The surface this antibody covers is a patch of strands and neighboring loops, where hydrophobic side chains mingle with charged ones. It belongs to a PemK/MazF family toxin from a type II toxin-antitoxin system in Nocardia. The structures and outcomes here all come from computer predictions, and none was measured.

Target: MRQGELWMAASSLFGQERRVVLLDADAVVQQNPLLVVALVHPGDEVPAAHRLLSVPIPGTPHVIALYDITIYRRTSLVTYEGVIGGETLEQVKVGMRARFDL

Starting antibody Fv: VH: QVQLQQPGAELVKPGASVKLSCKASGYTSDQYQTHWVKQRPGRGLEWIGRIFPENGRTKYNEKFKSKATLTVDKPSSTAYMQLSSLTSEDSAVYYCARSETLSFGYFEYWGQGTTLTVSS VL: QAVVTQESALTTSPGETVTLTCRSSTGAVTKGHYANWVQEKPDHLFTGLIGGTSSRVPGVPARFSGSLIGDKAALTITGAQTEDEAIYFCALWFNSIAVFGGGTKLTVL

A model of the two together, with the target as the first chain:
Amino acid sequence: MRQGELWMAASSLFGQERRVVLLDADAVVQQNPLLVVALVHPGDEVPAAHRLLSVPIPGTPHVIALYDITIYRRTSLVTYEGVIGGETLEQVKVGMRARFDL
Amino acid sequence: QVQLQQPGAELVKPGASVKLSCKASGYTSDQYQTHWVKQRPGRGLEWIGRIFPENGRTKYNEKFKSKATLTVDKPSSTAYMQLSSLTSEDSAVYYCARSETLSFGYFEYWGQGTTLTVSS
Amino acid sequence: QAVVTQESALTTSPGETVTLTCRSSTGAVTKGHYANWVQEKPDHLFTGLIGGTSSRVPGVPARFSGSLIGDKAALTITGAQTEDEAIYFCALWFNSIAVFGGGTKLTVL
């Protein structure tokens, strides 16, 4: 498990699994039972106020929503869905810097 | 151009196991998923499962979870599906299909299928 | 288990626009189902056309487009050609599980 991996995350609150991207650095992902993630949403569902915090996933109509960040238990990540490419991960890092004014 | 090579046919006895292969060539990335699909005449297509070659992680359709085992041999760029405890219901054409890792279920490239015949 | 339903057969003519649909037994098809469209031609020749509802696989002709229409996923062929005569399967993702429809046989006369 490492930064930029896509997972299906289970939640008892929603009844449906949600697709997420791991945001934490690799060392944190490997050690911490609680993981910071961004949700994956359709690009046409992005509110206008949040366009700067959305990162397109190439070849899909979907975005990594840096405006929709939450925490999942490691054990709630139930199905591996792949890993985002290096260029997409760089855009995620740029968006996170902008979000937190770093 | 990506090409997926499958044997044309396999003949096996009931109760046996078989290991079907899917060899990729013309590939420019090691970031992909291999899917397996069953086709019987008049029954359409059934998704069996998929595997990521970089870490061997799998997902199965629950219907096939006790029937199929997916593996990869990364040095040979070959994906395998083992089918166990074969019956006549397992006689079908089996396809491998491939998608890029970031593909949310794209079935971009297909093998031509292996016709499996389970005969006593 | 979800059931995915398609028209059994459709007939069109060269140059016409035809729309194939894909329905889910669980309710409306959304972008979260990542609808896929795959073409089968004779001798088990499968070609991916559309994924993620509307994203065309590279190299697929522009006459093929994917969308949501009402509660269904749709494949539209704008200006059908005789070589488009084939069986078209849709697949919908329910979480990490794909379910195929029964396929639509498209005849181009």

Antibody residues carry H: or L: for the heavy or light chain and are numbered sequentially along each chain. Residues without a prefix belong to the target. Each step is compared with the current lead, initially the starting design.

## Step 1: H:F52I

Can isoleucine stand in for phenylalanine in CDR-H2, where H:F52 rests against Y80, E81 and G82? Predicted binding is much weaker, and the mutation is dropped. The variant has no reliable modelled pose, but a flat ring plausibly fits this stretch of strand better than a branched side chain.

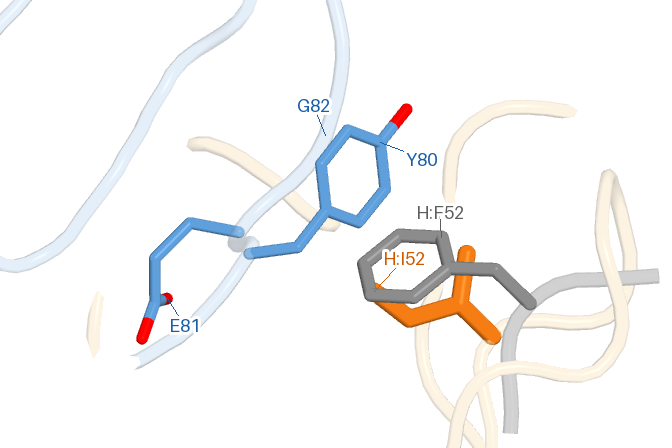
H:F52I beside Y80, E81 and G82, with the old side chain in gray, the new one in orange and target residues in blue. Throughout, dashed lines are the polar contacts of just the one model drawn; the text goes by what most predictions agree on, which may be fewer bonds.

## Step 2: L:N95Q

What does a longer amide do at L:N95, which lies against M8 and E17 in CDR-L3? Predicted binding is essentially unchanged, so asparagine stays. Glutamine still touches M8 and hydrogen-bonds to R19 through its backbone, but leaves E17. Either neutral amide seems acceptable.

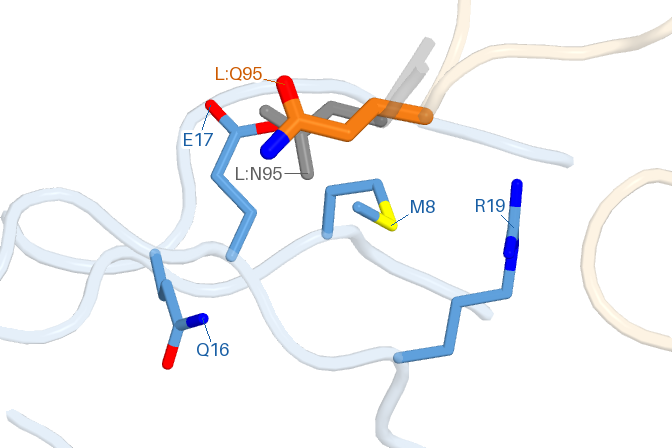
L:N95Q with M8, Q16, E17 and R19.

## Step 3: H:Q31N and L:K31T

What happens when both H:Q31, which grazes V83, and L:K31, which touches P42 and forms a salt bridge with D44, are shortened? The pair is expected to help and becomes the current lead. H:N31 still only brushes V83, while L:T31 settles against P61. A compact threonine may suit that loop, making the salt bridge dispensable, but neither mutation can be credited alone.

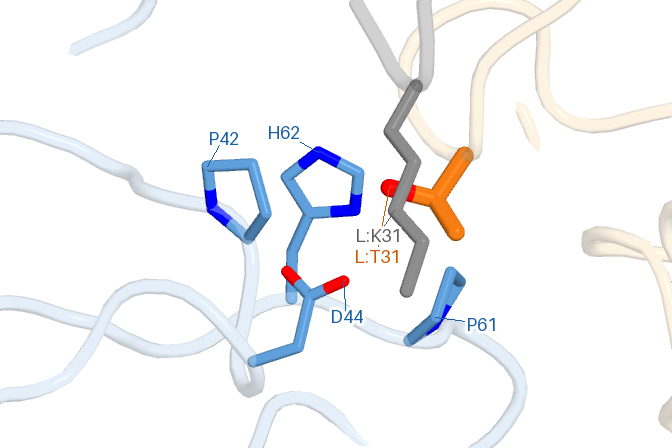
L:K31T with P42, D44, P61 and H62.

## Step 4: H:E54H

How does histidine compare with H:E54, which forms a salt bridge with R2 in the current lead? The computed effect is about neutral, and glutamate is retained. Histidine leans on Y80 and hydrogen-bonds to it, perhaps making up for the lost charge pair.

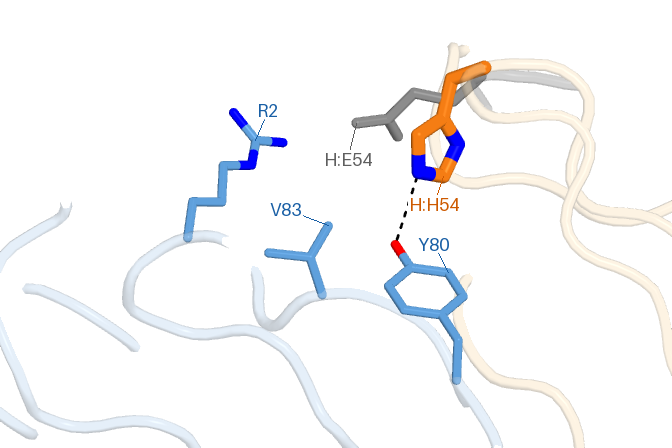
H:E54H with R2, Y80 and V83.

## Step 5: L:T31E and L:N95D

How do acids fare in place of L:T31, which touches P61, and L:N95, which touches M8 and makes a backbone hydrogen bond to R19? This variant is predicted to bind more weakly and is set aside. Those contacts persist, but L:D95 puts a negative charge near E17. Repulsion would fit with neutral glutamine being tolerated there, although L:E31 may share the blame.

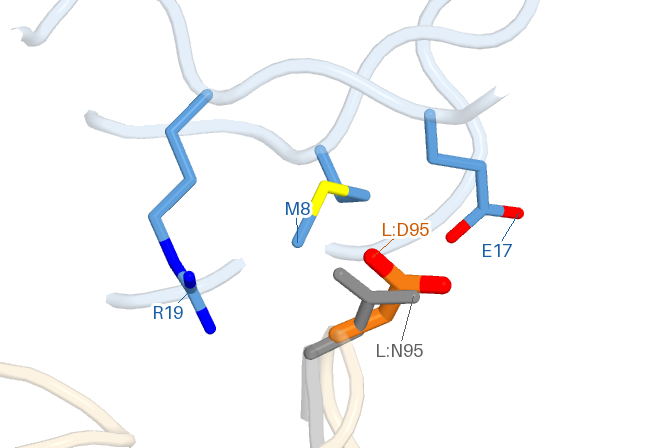
L:N95D with M8, E17 and R19.

## Step 6: L:G32D

What comes of adding a side chain at L:G32, a CDR-L1 residue that scarcely reaches H62? The mutation is computed to be favorable and joins the current lead. Aspartate hydrogen-bonds to H62, probably making use of surface that glycine leaves uncovered.

Elsewhere, H:N31 closes in on V83 and H:S103 engages E81. The latter also happens in steps 4 and 5, so it is unlikely to explain the gain alone.

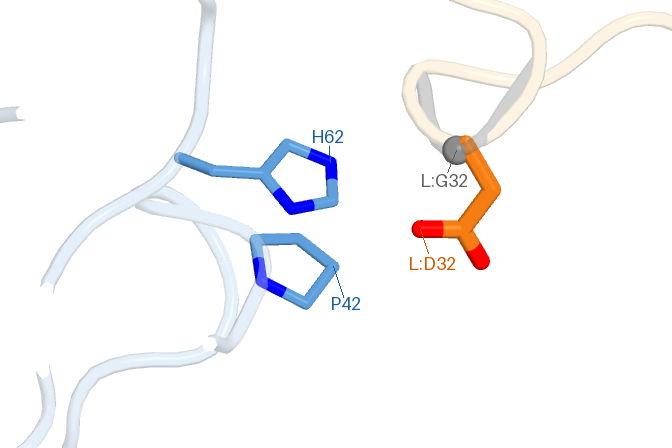
L:G32D with P42 and H62.

## Step 7: H:S103A

Does the hydroxyl matter at H:S103, which sits against E81 and shares a backbone-to-backbone hydrogen bond with it? Predicted binding hardly moves, and the lead keeps serine. Alanine preserves both interactions, suggesting that this CDR-H3 position works mainly through its backbone.

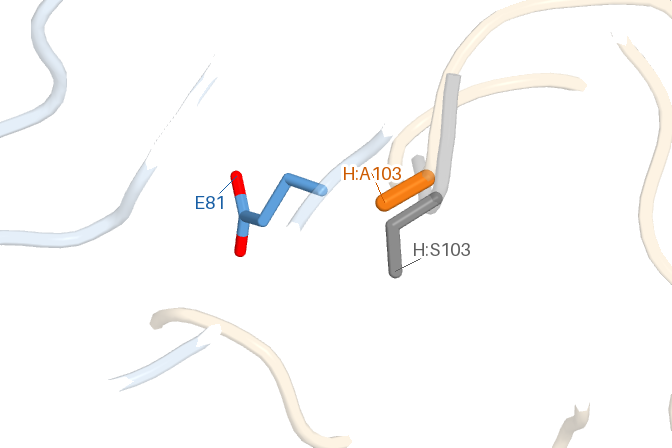
H:S103A with E81.

## Step 8: H:F104G and L:V57I

What follows from removing the H:F104 ring, which contacts L6, R19, T60 and E81, while enlarging L:V57, which has no lasting contact with the target? The result is expected to be a far weaker binder, and neither mutation is kept. Glycine barely reaches E81, and L:I57 remains out of contact. The missing ring is the likelier cause, though this step cannot separate the two.

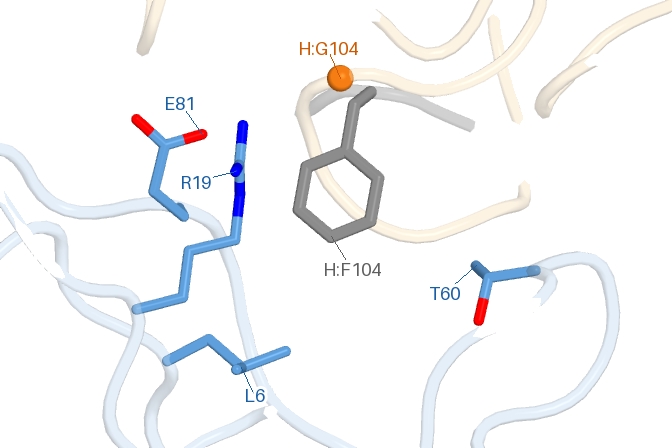
H:F104G with L6, R19, T60 and E81.

## Step 9: H:F52V and H:E54W

Can CDR-H2 trade the H:F52 ring on Y80, E81 and G82, along with the H:E54 salt bridge to R2, for valine and tryptophan? The combination is expected to hurt badly and is discarded. No dependable pose emerges, so there are no new contacts to interpret. Losing phenylalanine could be enough, as in step 1, but tryptophan's part is unknown.

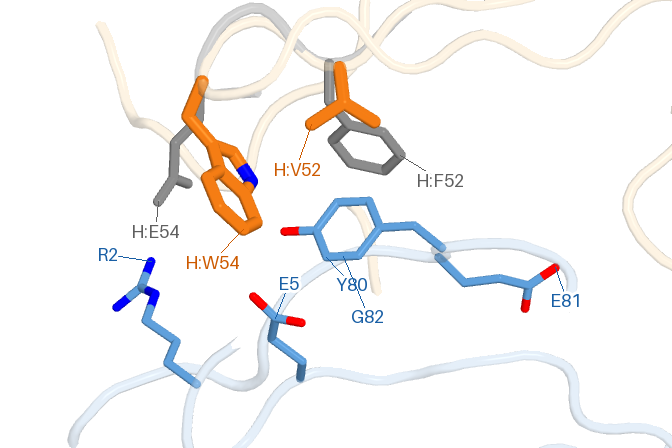
H:F52V and H:E54W laid onto the earlier design's pose, with R2, E5, Y80, E81 and G82.

## Step 10: H:F104G

What does glycine do on its own in place of the H:F104 ring that spans L6, R19, T60 and E81? Predicted binding is again far weaker, so phenylalanine stays. Glycine holds no steady contact, and a new H:R50 salt bridge with E81 does not compensate. This mutation alone could account for step 8, probably by emptying the space the ring fills and loosening the loop.

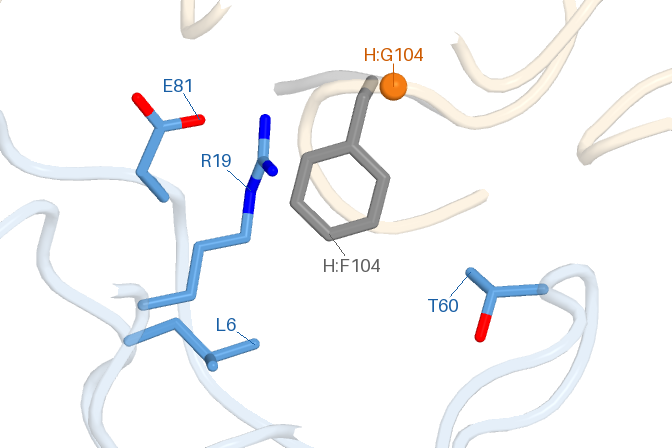
H:F104G with L6, R19, T60 and E81.

## Step 11: H:N31H and H:S103R

How do larger side chains fare at H:N31, which touches V83 and hydrogen-bonds to its backbone, and H:S103, which pairs with the E81 backbone? Together they are computed to be strongly unfavorable, and the lead is unchanged. Histidine loses hold of V83, while arginine leaves E81 and only skims P58, G59 and T60. H:L102 also slips off L6 and G82. Since alanine is tolerated at H:103, arginine's bulk may be displacing the loop, though histidine could contribute too.

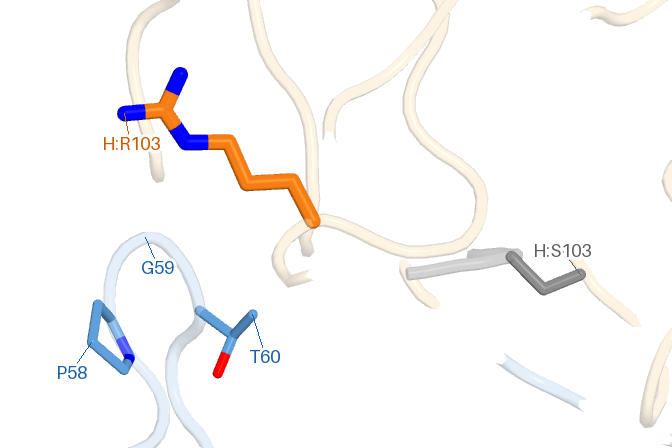
H:S103R with P58, G59 and T60, the old binder laid onto the new pose.

## Step 12: L:S96Q

What does glutamine do in place of L:S96, which hydrogen-bonds to E81? The variant is predicted to bind much more weakly and goes no further. Glutamine touches M8, T79 and E81 but lacks the hydrogen bond, and the light chain loses contacts from L:Y34 to T60, L:S55 to G59 and L:N95 to M8. The longer side chain may be nudging that chain out of place.

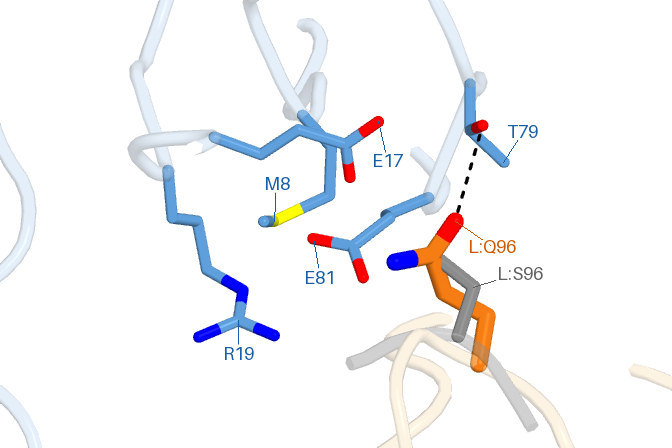
L:S96Q with M8, E17, R19, T79 and E81.

## Step 13: H:F52I

How does isoleucine fare in the current lead, where H:F52 still covers Y80, E81 and G82? Once more it is expected to hurt greatly, and it is rejected. As in step 1, no trustworthy pose is found. The apparent need for the ring survives the mutations adopted since then.

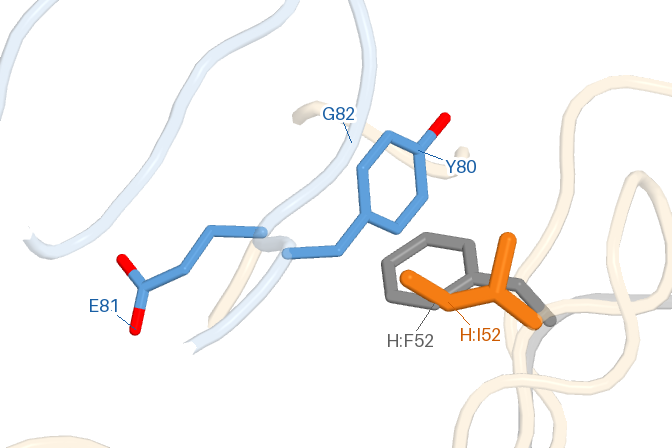
H:F52I laid onto the earlier design's pose, with Y80, E81 and G82.

## Step 14: L:D32W

What if tryptophan replaces L:D32, which hydrogen-bonds to H62? Predicted binding is stronger, making this the current lead. The indole spreads across V40, H41, P42 and H62, and L:T31 now touches H62 too. Aspartate improves on glycine and tryptophan on aspartate, which suggests that covering this surface matters more than carrying a charge.

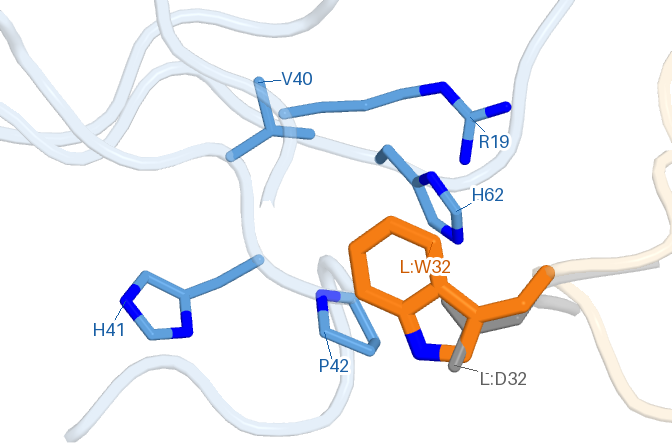
L:D32W with R19, V40, H41, P42 and H62.

## Step 15: H:L102Y

How does an aromatic ring compare with H:L102, which nestles against L6, G82 and V83? The variant is expected to bind about as well, so leucine remains. Tyrosine keeps L6 and exchanges the other contacts for I57, apparently an even trade on this hydrophobic patch.

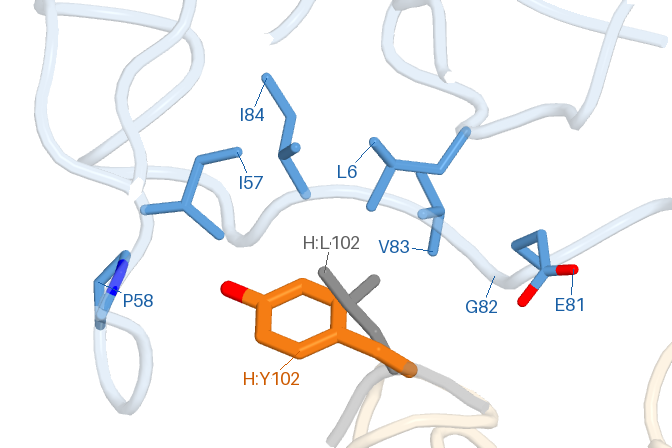
H:L102Y with L6, I57, P58, E81, G82, V83 and I84.

## What this target wants

The best design is the lead from step 14. It carries H:Q31N, L:K31T and L:G32W, has a confidently modelled interface, and is predicted to bind far more tightly than the starting antibody.

Final design: VH: QVQLQQPGAELVKPGASVKLSCKASGYTSDNYQTHWVKQRPGRGLEWIGRIFPENGRTKYNEKFKSKATLTVDKPSSTAYMQLSSLTSEDSAVYYCARSETLSFGYFEYWGQGTTLTVSS VL: QAVVTQESALTTSPGETVTLTCRSSTGAVTTWHYANWVQEKPDHLFTGLIGGTSSRVPGVPARFSGSLIGDKAALTITGAQTEDEAIYFCALWFNSIAVFGGGTKLTVL

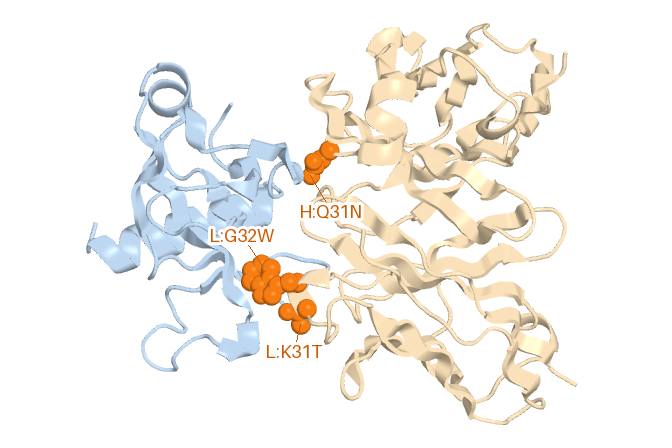
The whole final complex, with the target in pale blue, the binder in pale orange and side chains that differ from the start as orange spheres.

The predictions favor aromatic anchors: H:F52 on Y80 through G82, H:F104 among L6, R19, T60 and E81, and L:W32 over V40 through P42 and H62. Around E81 they favor small residues, with serine or alanine at H:103 and a hydrogen-bonding serine at L:96. They also favor asparagine at H:31 and threonine at L:31, as a pair.

There is latitude for glutamate or histidine at H:54, leucine or tyrosine at H:102, and either neutral amide at L:95. The computed results argue most clearly against isoleucine at H:52, glycine at H:104 and glutamine at L:96. Valine at H:52, arginine at H:103 and an acid beside E17 also look best avoided, though each is seen only alongside another mutation.